The target was a HalOD1 output domain-containing protein from Natronomonas, possibly a single domain of it: MSVDDSEGVDYDAESGVYRTSYDWNSPASLSEAILAAVSTVTGCDPIELPPLYEQVDPACLEELFAPEPGCPRRSGSITFRLGDCHVTIAADGELVVYPPAEFDE

The starting design was an 89-residue minibinder: SIFSIFIKIYEDGFIIRLEFDEKNDEKLLSNIFKLLVKPIEKLMKENDEESKKLAKKLAQIIYQFFVRYTDSDELKEKVTKLYKKVMNN

Here is the predicted structure of the unmutated complex.
């Protein structure tokens, strides 16, 4: 059963980052998606990663980007650190993981 | 018009960068404030001086950002309350 795993995480050689998508309508939580992506990139077990909530509150992230009736979908993004990586999640669901050597902002 | 919000904090491994390419509205600003306040409150509960120093830096950045961008007296009051709480310990 190939439900998903690392098959959706693509390495972008031009920028040196890993890209995948998160479906805001998914039953899987945003926290699970972020941890899975970083785990795939780093090879670490998700339980070994620092708690996501110490960097950002996942419920607040979901609230920030959730579509609202009668409102246009927002078009923003947030970037935060998790472990030695940085993670960007965008309103359109793009999820980007920056390996430790690739984030210099 | 397009509007981008950038908040970068690179202290002790804490980084939040927000980029929004859309017109601000008070709901967006309120939701951004909610996202930013919880890390500060967590830092205030720690018992070490580095966490308190970081909380003060974050509160200052958040205060300057929101008083510039919000037209809401309610949100300004919330931001000011958080700032005073952090700066007074």

The site on the target took in helical residues (Y53 to Q55, C60, L61, E63 to F65, F103), strand residues (S77 to R81, H86) and loop residues (V56, D57, R74 to G76). Throughout, residues numbered 53 or higher are the target's, and lower ones the binder's. All structures were predicted, and binding outcomes were computed from them rather than measured. Each variant was built on, and compared with, the incumbent, the best design up to that point. The first incumbent was the starting design, which could not be placed reliably on the target.

E19Q+L35A lowered predicted affinity. It removed a charge from the binder's second strand and shortened a leucine in its first helix, but with neither design reliably docked, no contact could explain the decline.

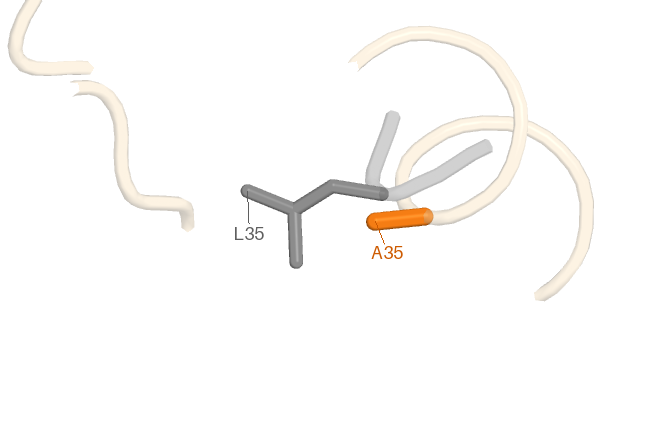
L35A, with the old binder laid onto the new pose and no target residue close enough to draw; close-ups show old side chains gray, new ones orange and target residues blue. Each close-up shows one of several predicted models, with close polar atoms joined by dashes; the text follows the consensus of the predictions, so the two can differ.

K8F+Y10F+F14E was also predicted to be harmful. The mutations lay in the first strand, the following loop and the second strand, and the binding mode remained too uncertain to interpret.

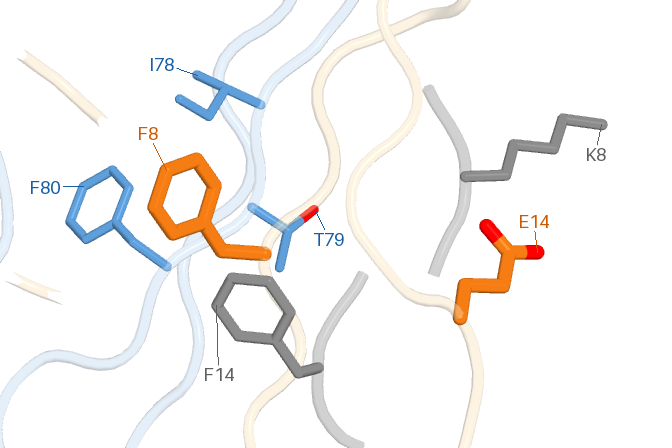
F14E and K8F, with the old binder laid onto the new pose, beside target I78, T79 and F80.

With I15V+D25E+N31Y, the modelled interaction got weaker. A smaller strand residue, a longer loop acid and an aromatic ring in the helix again gave no dependable complex.

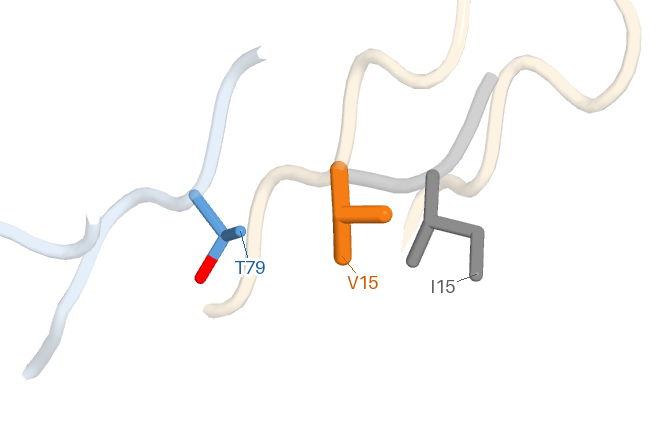
I15V, with the old binder laid onto the new pose, beside target T79.

Y10P+F14L+L18F raised predicted affinity greatly and became the incumbent. The binder now docked in a defined way, with F18, on its second strand, against target L64, F65, G76 and I78. P10 only grazed R81, and L14 lay lightly along I78 to F80. A flat ring suits that largely hydrophobic patch and may have anchored the complex, though the mutations were not tested separately.

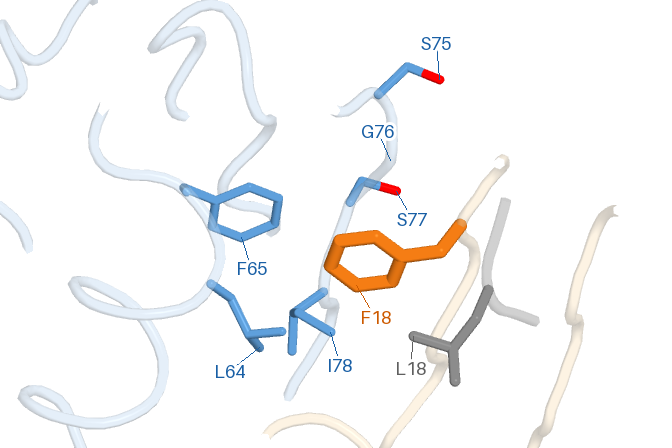
L18F, with the old binder laid onto the new pose, among target L64, F65 and S75 to I78.

E19D was predicted to be harmless but no improvement, so E19 stayed. The glutamate had hydrogen-bonded to target S75 through both backbone and side chain, whereas the shorter aspartate merely brushed it, and binder N31 lost contact with C60. These contacts were apparently dispensable here.

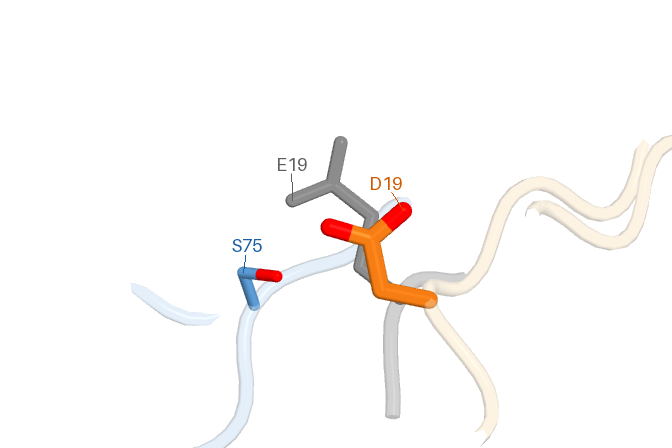
E19D beside target S75.

D12K was inferior by the score. The loop aspartate had been in slight contact with target Q55 and R81, and the lysine grazed only R81. Binder G13 gained a backbone hydrogen bond to R81, while N31 left C60. Placing a positive charge near an arginine may have been the cost.

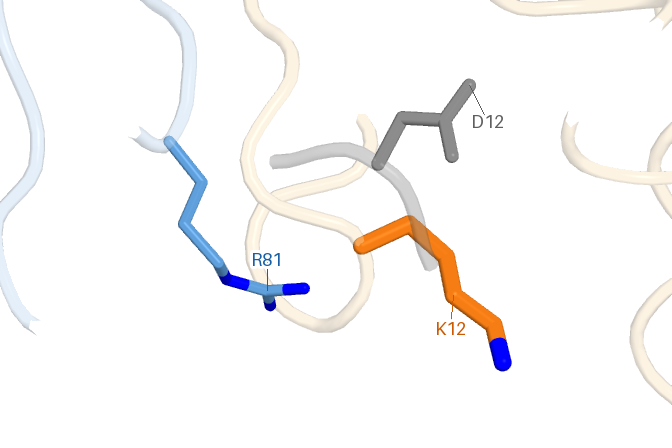
D12K beside target R81.

I15W+F18L+L28K was expected to reduce affinity sharply. The complex lost its defined arrangement, in which I15 had paired with and rested on target T79, F18 had covered the hydrophobic patch, and L28 had leaned on R74. Losing the ring was a plausible cause, but a bulky tryptophan or a lysine near R74 could have contributed.

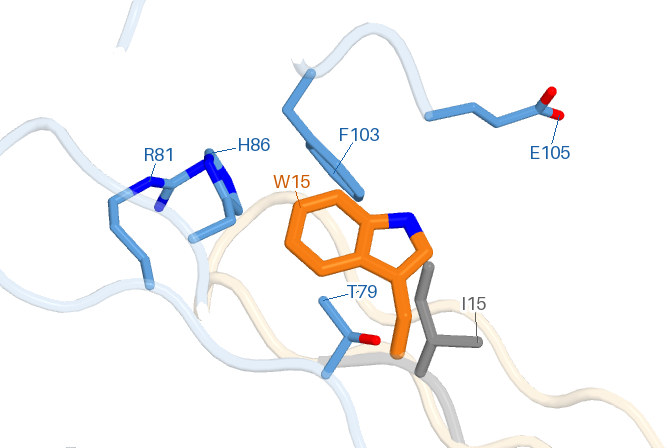
I15W with target T79, R81, H86, F103 and E105.

Predicted affinity also fell steeply with L28H+N31D+K38E, and the docking again became unreliable. All these positions lay on the binder's first helix: L28 had met target R74, N31 had lain against C60 and L64, and K38 had hydrogen-bonded to the Y53 backbone. The new acids probably suited neither the nonpolar surface nor nearby E54 and E63.

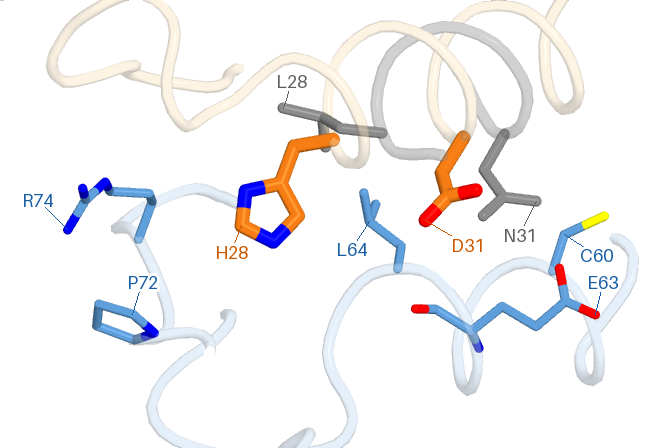
N31D and L28H with target C60, E63, L64, P72 and R74.

F18W+S30K weakened the modelled interaction. Tryptophan kept target L64, F65 and G76 but traded I78 for R74, and binder L28 gained contact with L64 as L35 lost it. Position 30 made no consistent contact in either form, which suggested that the larger ring fitted less well.

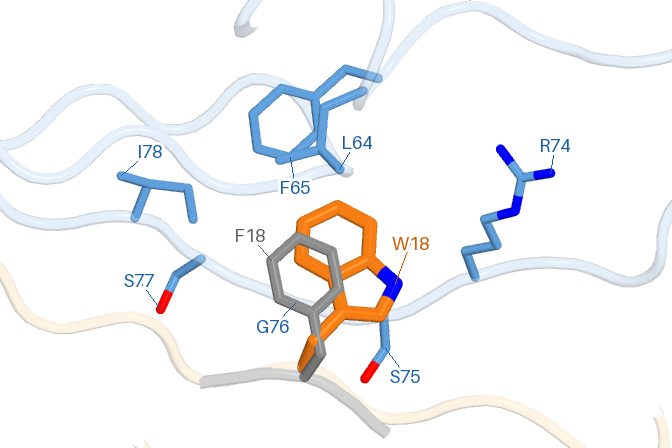
F18W among target L64, F65 and R74 to I78.

R17D was predicted to be helpful and was carried forward. Both residues made the same backbone hydrogen bond to target S77, so the visible gains lay elsewhere: binder D21 formed a salt bridge with R74, and L28 settled against L64. Reversing the charge may have made this strand a better neighbor for R74.

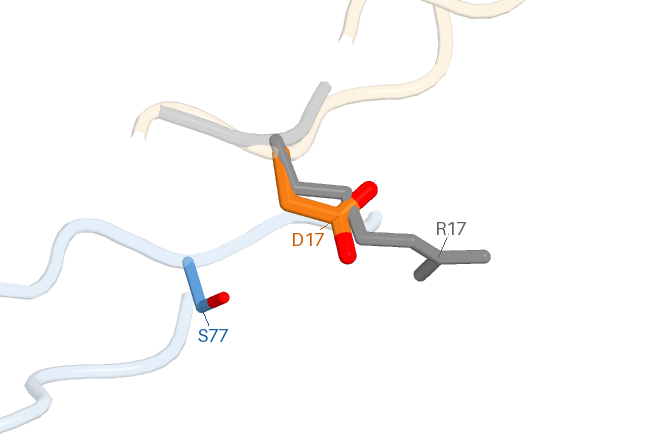
R17D beside target S77.

D12I+N24K+N31V strengthened the modelled interaction and took over as incumbent. Where N31 had by then touched only target L64, valine lay against C60, E63 and L64, a sensible match for a mostly nonpolar helix surface. I12 gave up the aspartate's backbone bond to R81, and K24 lost a faint contact with R74. Binder L14 took over I78 from F18, while the D21 salt bridge and the L28 contact with L64 disappeared. V31 was the likeliest contributor, although it was not isolated.

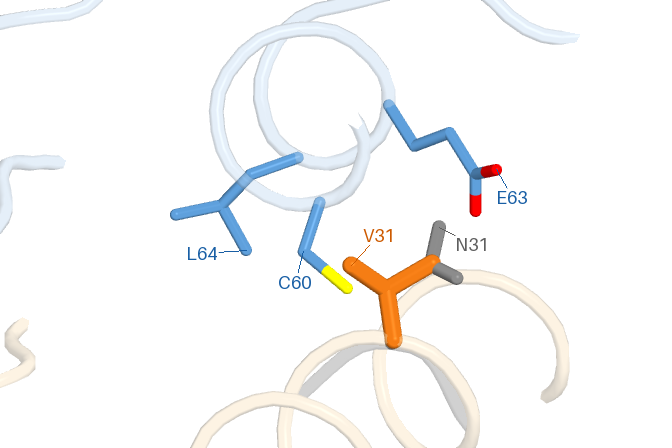
N31V with target C60, E63 and L64.

E11L+F18Y came out lower in predicted affinity. The tyrosine hydrogen-bonded to the target's L64 backbone and to R74, but no longer lay along S75 to S77 as phenylalanine had. L11 made a backbone bond to R81, which E11 had only skimmed. Binder L28 and I32 gained L64, while L14 left I78, L28 left R74, and K34 lost its salt bridge to E63. The added hydrogen bonds did not ensure a better result.

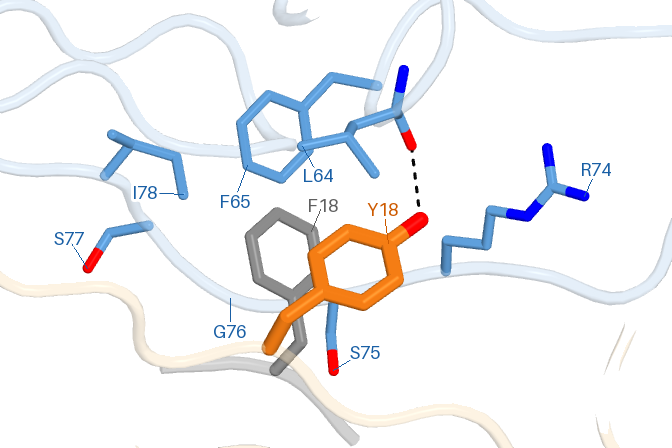
F18Y among target L64, F65 and R74 to I78.

E11L+I15K+L28K was expected to reduce affinity. K15 kept the isoleucine's backbone pairing and packing with target T79, L11 again bonded to R81, and K28 sat on L64 instead of R74. Binder I32 gained L64, but L14, F18 and L35 lost I78, S77 and L64, respectively. Thinner packing might have been responsible, with no one mutation clearly at fault.

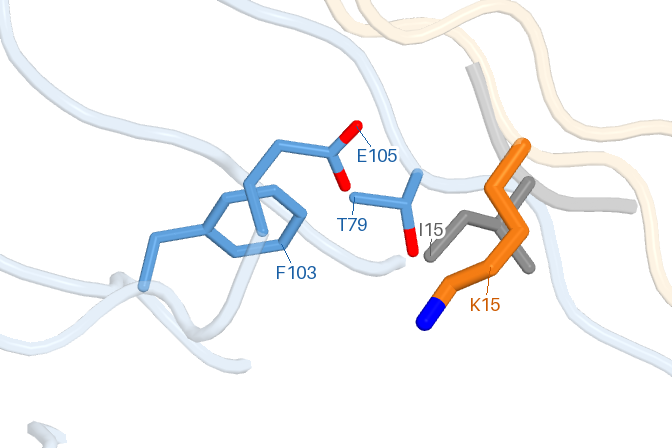
I15K with target T79, F103 and E105.

G13Y+F18Y was far inferior by the score. Glycine, on the second strand, had fitted lightly beside target T79 to R81 and H86, whereas Y13 pressed against H86 and F103. Y18 had no lasting contact, E19 lost its backbone bond to S75, and L35 left L64. The bulk at position 13 may have levered the strand away from the target.

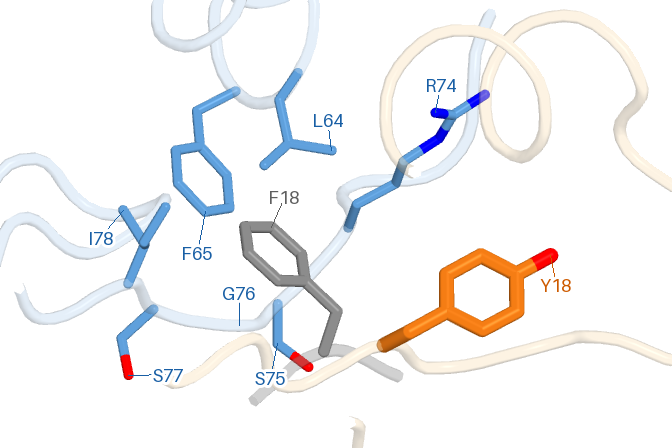
F18Y with target L64, F65 and R74 to I78.

F18H+D25I was predicted to be harmful. The smaller, more polar histidine held only target L64 and F65, giving up R74 to S77. The loop isoleucine lost the aspartate's salt bridge to R74, along with its unfavorable proximity to E68. Binder K24 gained a salt bridge to E68, but L14, L28 and L35 each lost packing, so the interface seemed looser overall.

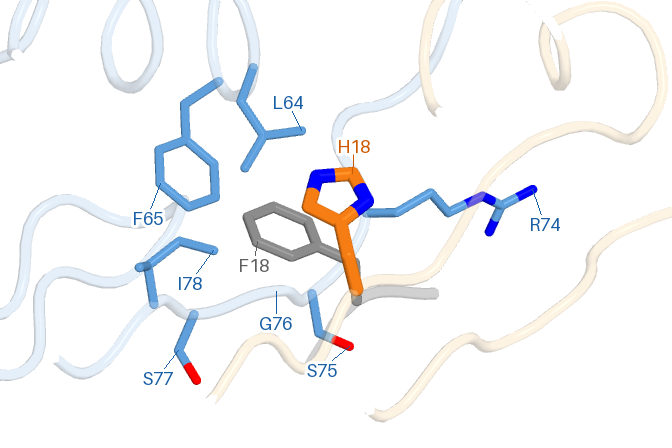
F18H among target L64, F65 and R74 to I78.

K8I+I12L+L35I left predicted affinity about the same and was not kept. In the helix, I35 added target V56 and I78 to the leucine's contacts with C60 and L64. Position 8 lost a marginal contact with E105, and position 12 still only brushed R81. Either aliphatic residue seemed acceptable at 35.

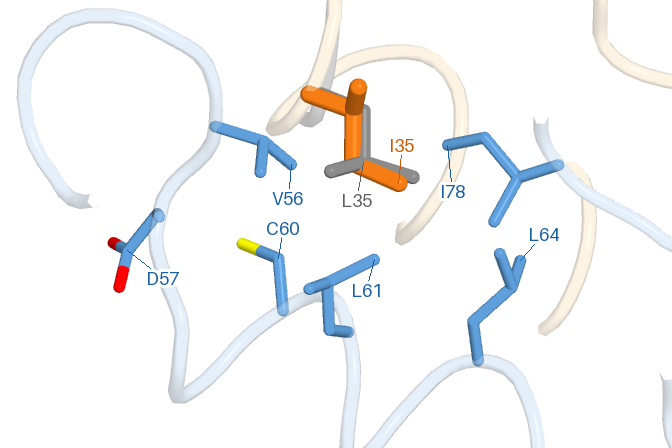
L35I among target V56, D57, C60, L61, L64 and I78.

I2M+F18Y was expected to enhance affinity and became the incumbent. Y18 kept the ring on target L64 and F65 and hydrogen-bonded to the L64 backbone, while giving up packing along R74 to S77. Binder L28 and I32 closed on L64 and E19 on S75, although L14 left I78 and both D25 and L28 left R74. Neither residue at position 2 made a persistent contact. The hydroxyl offered a plausible benefit, but F18Y had also appeared in inferior variants and was never tried alone.

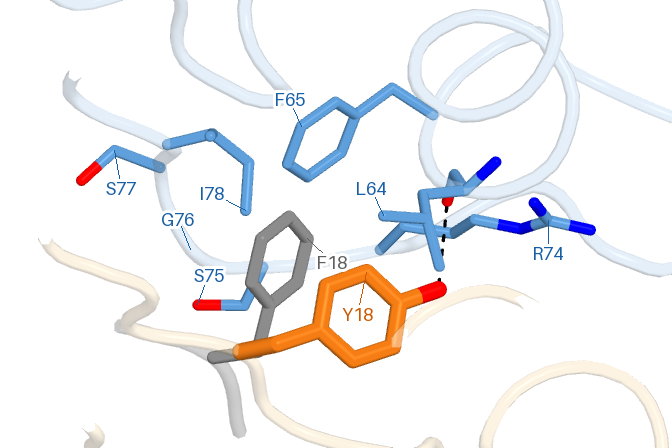
F18Y among target L64, F65 and R74 to I78.

E11L made the modelled interaction much weaker. Both loop residues scarcely touched target R81, and the only other change was that L28 regained R74, so the contacts did not explain the drop. The result did suggest that E11L had burdened the earlier variants containing it, including the one with F18Y.

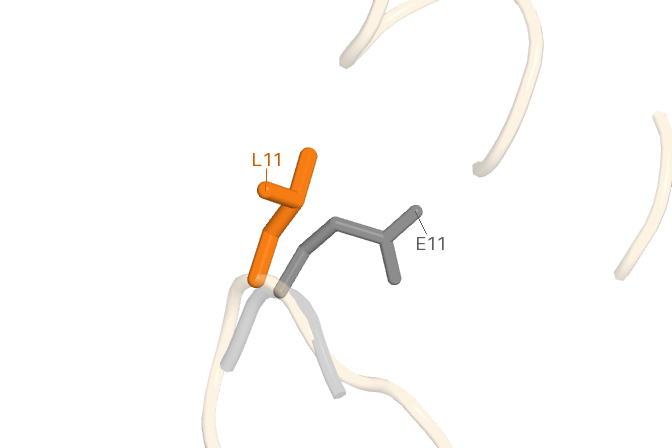
E11L, with no target residue close enough to draw.

The best design overall carried I2M+Y10P+D12I+F14L+R17D+L18Y+N24K+N31V. It had a confidently modelled interface and far higher predicted affinity than the start: SMFSIFIKIPEIGLIIDYEFDEKKDEKLLSVIFKLLVKPIEKLMKENDEESKKLAKKLAQIIYQFFVRYTDSDELKEKVTKLYKKVMNN

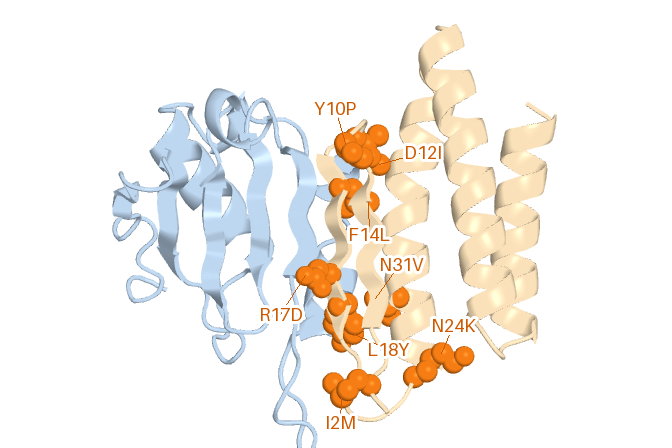
The whole final complex, with the target pale blue, the binder pale orange and side chains that differ from the start as orange spheres.

The predictions favored a binder that paired a strand with the target and laid a helix alongside. The backbones of binder I15, D17 and E19 bonded to target T79, S77 and S75, while I15 also rested on T79 and F103, and I16 on I78. Position 18 was best served by phenylalanine or tyrosine against L64 and F65, and position 17 by aspartate rather than arginine. On the helix, the aliphatic L28, V31, I32 and L35 together covered C60, L64 and I78, with K34 against C60 and K38 against E54.

The clearest mutations to avoid were leucine in place of E11 and lysine in place of D12. On evidence from combined mutations only, the predictions also disfavored leucine, histidine or tryptophan at 18, bulk at 13, tryptophan or lysine at 15, lysine or histidine at 28, and acids at 31 and 38.